User: The target is the Bacteroides gallinaceum transposase IS116/IS110/IS902 C-terminal domain-containing protein: MVTQLSKEVRYKKNMELIRSIPGIGLITGITFLVEIEDITRFQSNDKFAGFIGIIPCCHSSGEKDNKGEMTPRGQVNMKAALIESSWIAARVDPVLTLSFNKYCRRMESNKAIIRIARKLSNRIYFVLTKQTKYVCGVVQ

The starting antibody Fv, numbered sequentially along each chain: VH: QVQLQESGPGLVKPSETLSLTCAVSGYSSSSIYYWGWIRQPPGKGLEWIGSISYSGNTNYNPSLKSRVTISVDTSKNQFSLKLSSVTAADTAVYYCAGGNILSQHFDNWGQGTLVTVSS VL: QSVLTQPPSVSAAPGQKVTISCSGSSSNIGRGPLSWYQQLPGTAPKRLIYDSSRRSSGIPDRFSGSKSGTSATLGITGLQTGDEADYYCGTLDGAFEIVFGGGTKLEIK

All structures and outcomes are computed predictions without experimental confirmation.

Does the variant with heavy-chain N to K at position 57 and I to V at position 101 outperform the start?

Reply: No, it is predicted to underperform. Heavy-chain N57 grazes target E84, while heavy-chain I101 rests against target I83 and E84. The shorter valine may weaken that packing, but the variant cannot be placed reliably.

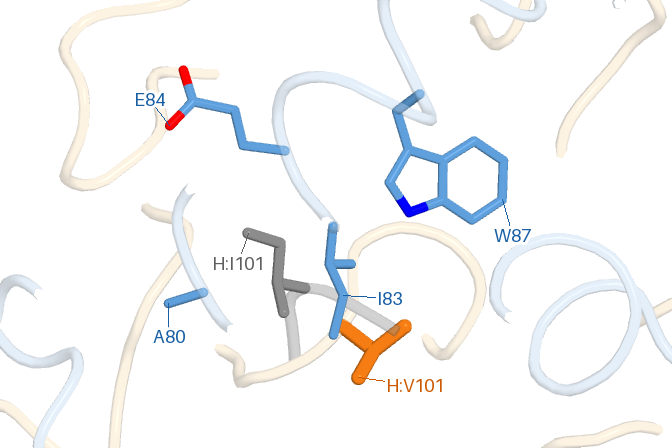
Heavy-chain I to V at position 101, overlaid on the starting pose near target I83 and E84 (old side chain gray, new orange, target blue). Throughout, dashed lines are the polar contacts of just the one model drawn; the description keeps to bonds found in a majority of the models.

User: Is heavy-chain Y to H at position 54 with light-chain F to D at position 96 a gain, a loss or neutral?

Reply: A large predicted loss. Heavy-chain Y54 covers target V76 and A80, and light-chain F96 lies against target W87 and R91. No dependable pose emerges, but more polar replacements plausibly sacrifice hydrophobic packing.

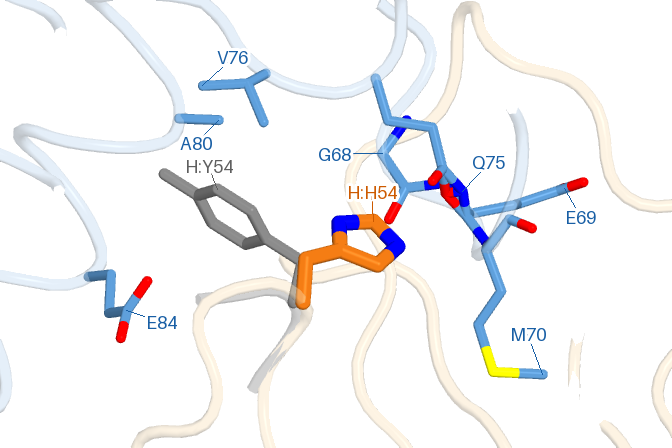
Heavy-chain Y to H at position 54, overlaid near target V76 and A80.

User: Should heavy-chain S to H at position 30 with light-chain P to L at position 33 count as gaining binding?

Reply: Yes, the predicted gain is large, making this the current lead. Light-chain P33 only brushes target S109, whereas leucine packs against target W87 and F100 in a shifted pose. Covering those aromatics probably helps. Heavy-chain position 30 makes no stable contact either way, but neither substitution is tested alone.

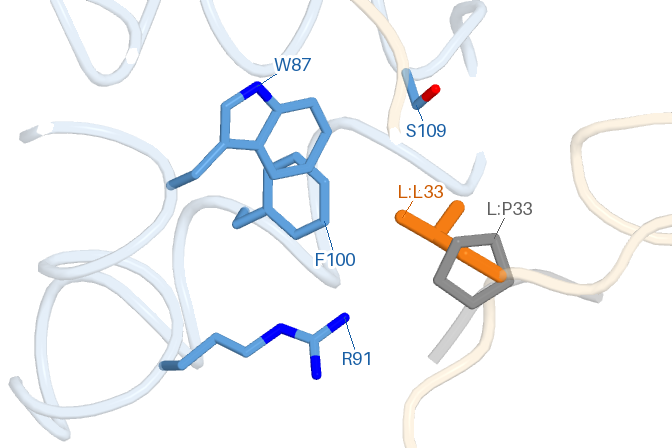
Light-chain P to L at position 33, overlaid near target W87 and F100.

User: Does heavy-chain N to S at position 57 with light-chain R to H at position 54 outperform the current lead?

Reply: No, it is predicted to fall far short. Light-chain R54 lies against acidic target E108, which the shorter, mostly neutral histidine no longer holds. Heavy-chain position 57 trades faint contact with target I27 for E84 and I88. The pose shifts, and heavy-chain Y54 loses target V76, N77 and A80.

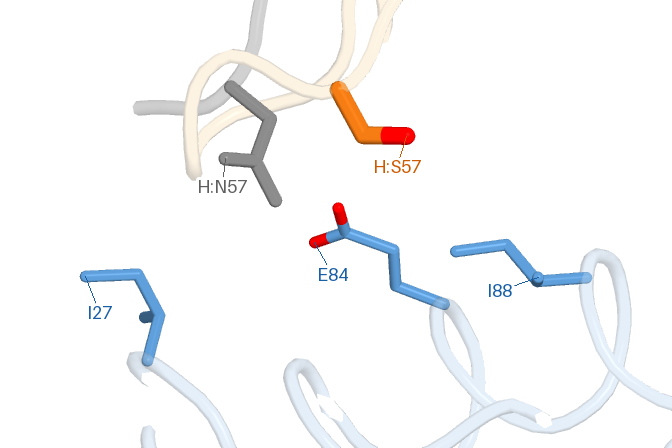
Heavy-chain N to S at position 57, near target I27, E84 and I88.

User: How would you label light-chain D to Q at position 51 with L to G at position 92?

Reply: A large predicted loss. Light-chain D51 hydrogen-bonds to target S109, while the longer glutamine merely skims it. Glycine loses light-chain L92's packing and backbone hydrogen bond with target R91, perhaps by loosening the loop.

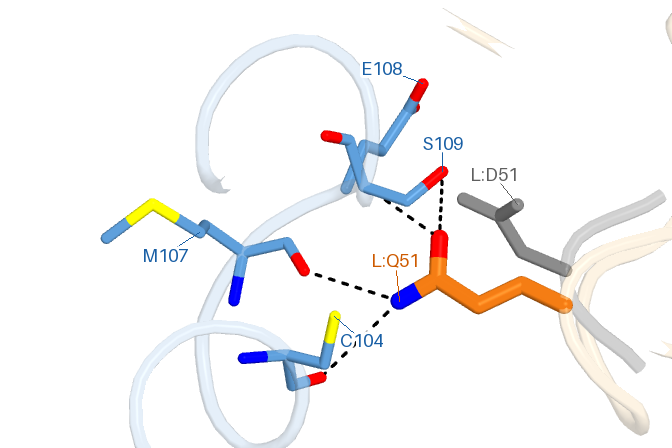
Light-chain D to Q at position 51, near target E108 and S109.

User: Does heavy-chain N to D at position 57 with light-chain F to Y at position 96 gain binding?

Reply: No, predicted binding drops sharply. In the current lead, heavy-chain N57 grazes target I27, and light-chain F96 meets target I88 and R91. Aspartate might repel target E84, or tyrosine's hydroxyl might fit poorly, but the pose is uncertain.

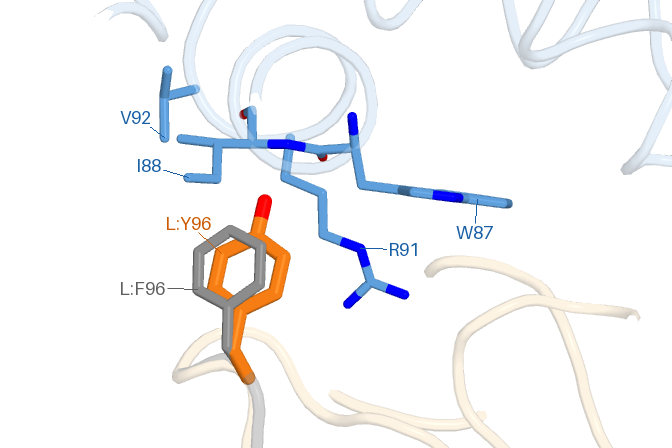
Light-chain F to Y at position 96, overlaid near target I88 and R91.

User: Does heavy-chain S to R at position 55 with light-chain R to S at position 31 beat the current lead?

Reply: No, it is predicted to do far worse, with no reliable pose. Heavy-chain S55 hydrogen-bonds to target E84 through backbone and side chain, where arginine may be too bulky. Any relief from removing light-chain R31's positive charge beside target R91 appears insufficient.

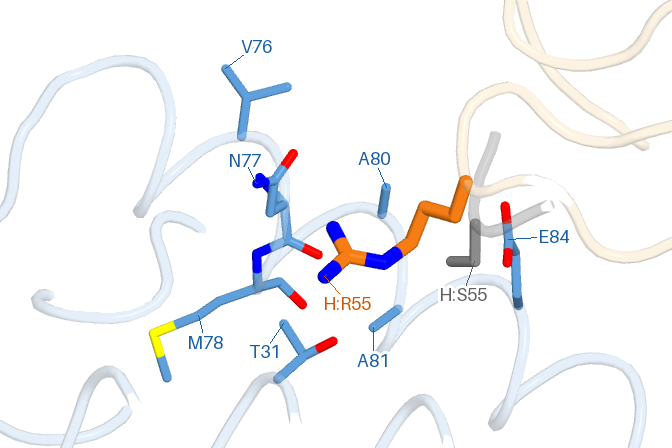
Heavy-chain S to R at position 55, overlaid near target E84.

User: Gain, loss or neutral: heavy-chain S to I at position 29 with H to S at position 30?

Reply: A large predicted loss. Neither position steadily touches the target before or after, so direct contacts cannot explain it. The pose shifts and heavy-chain Y54 loses target V76, N77 and A80, suggesting an indirect effect through loop shape.

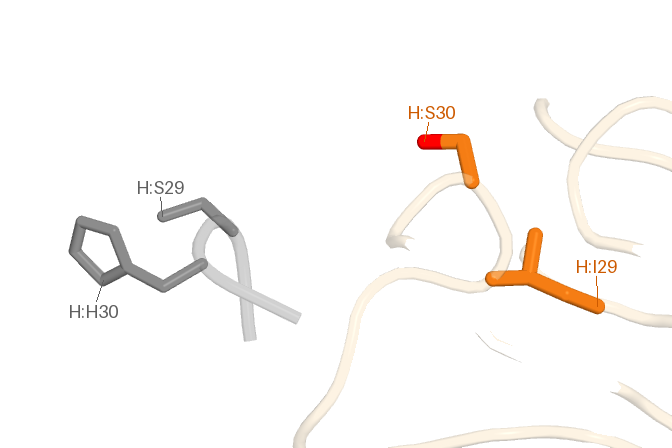
Heavy-chain S to I at position 29 and H to S at position 30, overlaid with no target residue nearby.

User: Should heavy-chain Q to M at position 104 with light-chain L to D at position 33 be considered a gain?

Reply: No, predicted binding falls steeply. Both original residues lean on target W87, and light-chain L33 also meets target F100. Burying a charge against those rings is probably costly, though methionine may contribute and the pose is unresolved.

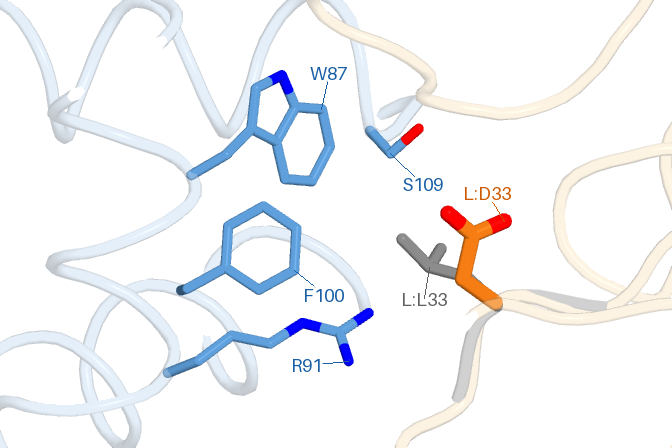
Light-chain L to D at position 33, overlaid near target W87 and F100.

User: Does light-chain R to L at position 31 with D to L at position 93 outperform the current lead?

Reply: Yes, it is predicted to, and it becomes the current lead. Light-chain L31 lightly touches target R91 and T97, plausibly relieving repulsion between the two arginines. Light-chain position 93 keeps its backbone hydrogen bond to target R91, and heavy-chain S53 and N57 gain contacts with target E84. Either substitution could be responsible.

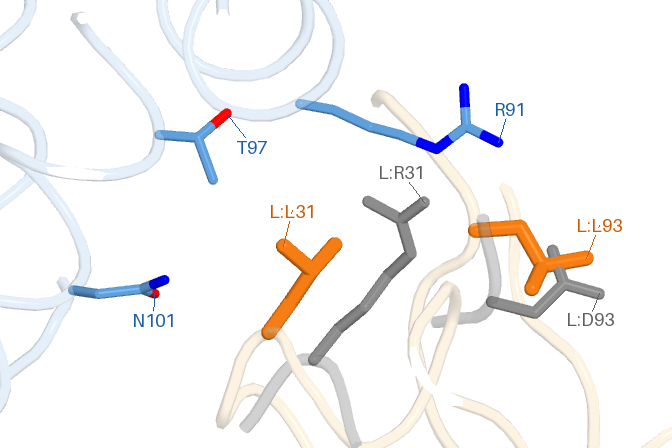
Light-chain R to L at position 31 and D to L at position 93, near target R91 and T97.

User: How would you label heavy-chain I to L at position 101 with L to Y at position 102?

Reply: Neutral in the predictions, so the current lead stays. Heavy-chain L101 retains target A80, I83 and W87 and adds E84. Heavy-chain Y102 covers target I83, N110 and I114 as leucine does, suggesting room for a ring.

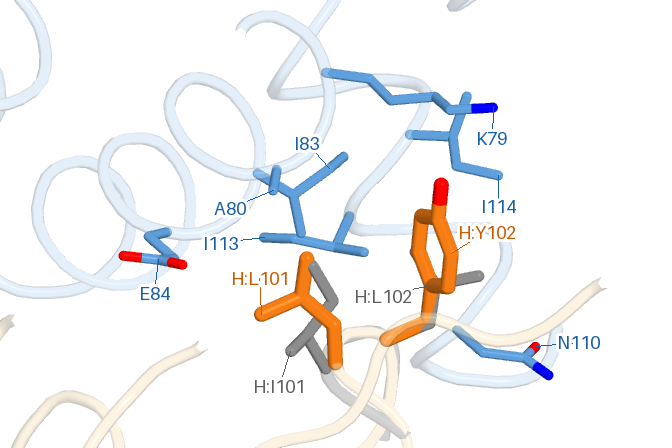
Heavy-chain I to L at position 101 and L to Y at position 102, near target I83 and I114.

User: Does heavy-chain G to D at position 56 with L to Y at position 102 gain binding?

Reply: No, predicted binding is about unchanged, and neither is kept. Aspartate loses only glycine's glancing contact with target I27, while tyrosine again preserves leucine's packing.

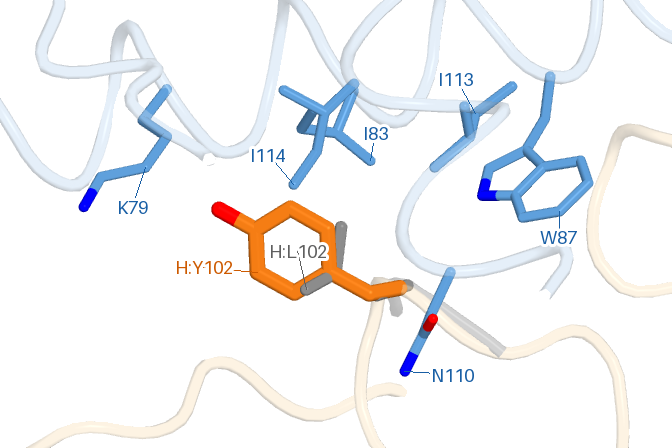
Heavy-chain L to Y at position 102, near target I83, N110 and I114.

User: Does heavy-chain I to L at position 101 with Q to F at position 104 beat the current lead?

Reply: No, it is predicted to underperform badly, without a trustworthy pose. Leucine preserves packing against target A80 and I83 in the earlier pairing, so suspicion falls on phenylalanine, which may crowd target W87 where flexible glutamine fits.

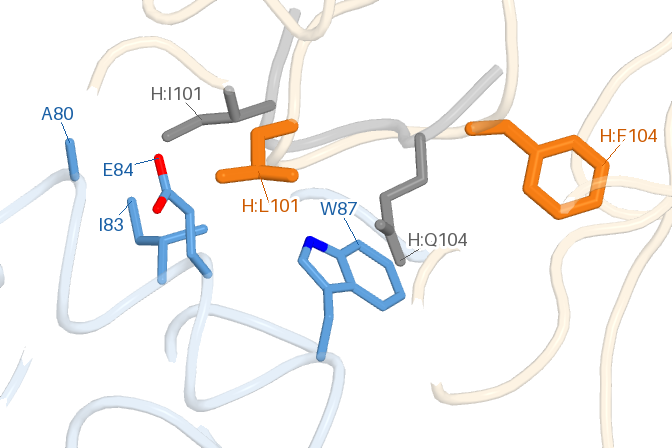
Heavy-chain I to L at position 101 and Q to F at position 104, overlaid near target I83 and W87.

User: Gain, loss or neutral: light-chain L to S at position 93 with G to E at position 94?

Reply: A large predicted loss. Both positions lose target R91, including light-chain L93's backbone hydrogen bond. In a different pose, glutamate forms a salt bridge with target K12, which apparently does not compensate.

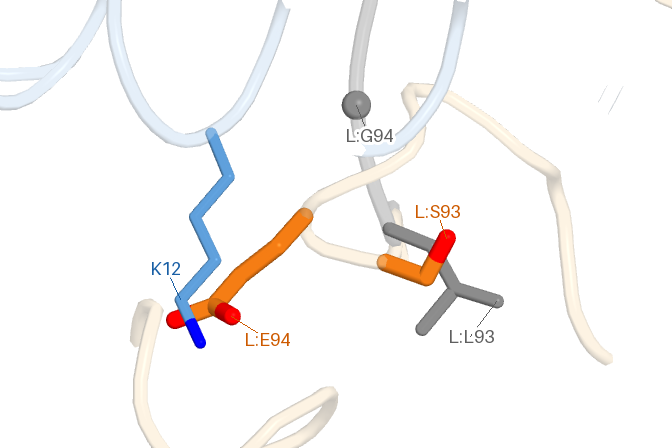
Light-chain L to S at position 93 and G to E at position 94, overlaid near target K12.

User: Which design is best overall, and what does this target want?

Reply: The best, predicted to bind far better than the start, carries heavy-chain H30 and light-chain L31, L33 and L93: VH: QVQLQESGPGLVKPSETLSLTCAVSGYSSHSIYYWGWIRQPPGKGLEWIGSISYSGNTNYNPSLKSRVTISVDTSKNQFSLKLSSVTAADTAVYYCAGGNILSQHFDNWGQGTLVTVSS VL: QSVLTQPPSVSAAPGQKVTISCSGSSSNIGLGLLSWYQQLPGTAPKRLIYDSSRRSSGIPDRFSGSKSGTSATLGITGLQTGDEADYYCGTLLGAFEIVFGGGTKLEIK

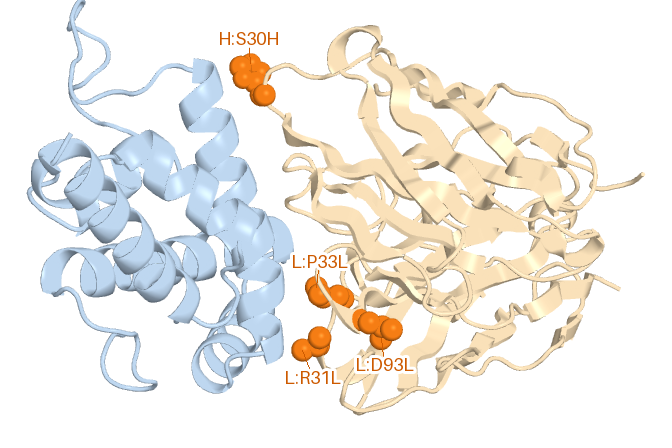
The final complex, with target pale blue, binder pale orange and substituted side chains as orange spheres.

The predictions favor hydrophobic cover for the target's helices: aromatic heavy-chain Y54 on target V76 and A80, aliphatic heavy-chain I101 and leucine or tyrosine at 102 around target I83, and light-chain L33 on target W87 and F100.

They also favor small polar heavy-chain residues at 53, 55 and 57 around target E84, heavy-chain Q104 beside target W87, light-chain D51 and R54 at target S109 and E108 respectively, and a light-chain backbone hydrogen bond from position 93 to target R91.

Because the substitutions come in pairs, individual preferences remain inferences. The predictions discourage charge against the target's aromatic patch, positive charge beside target R91, bulk at heavy-chain 55 or 104, and loop changes that dislodge heavy-chain Y54.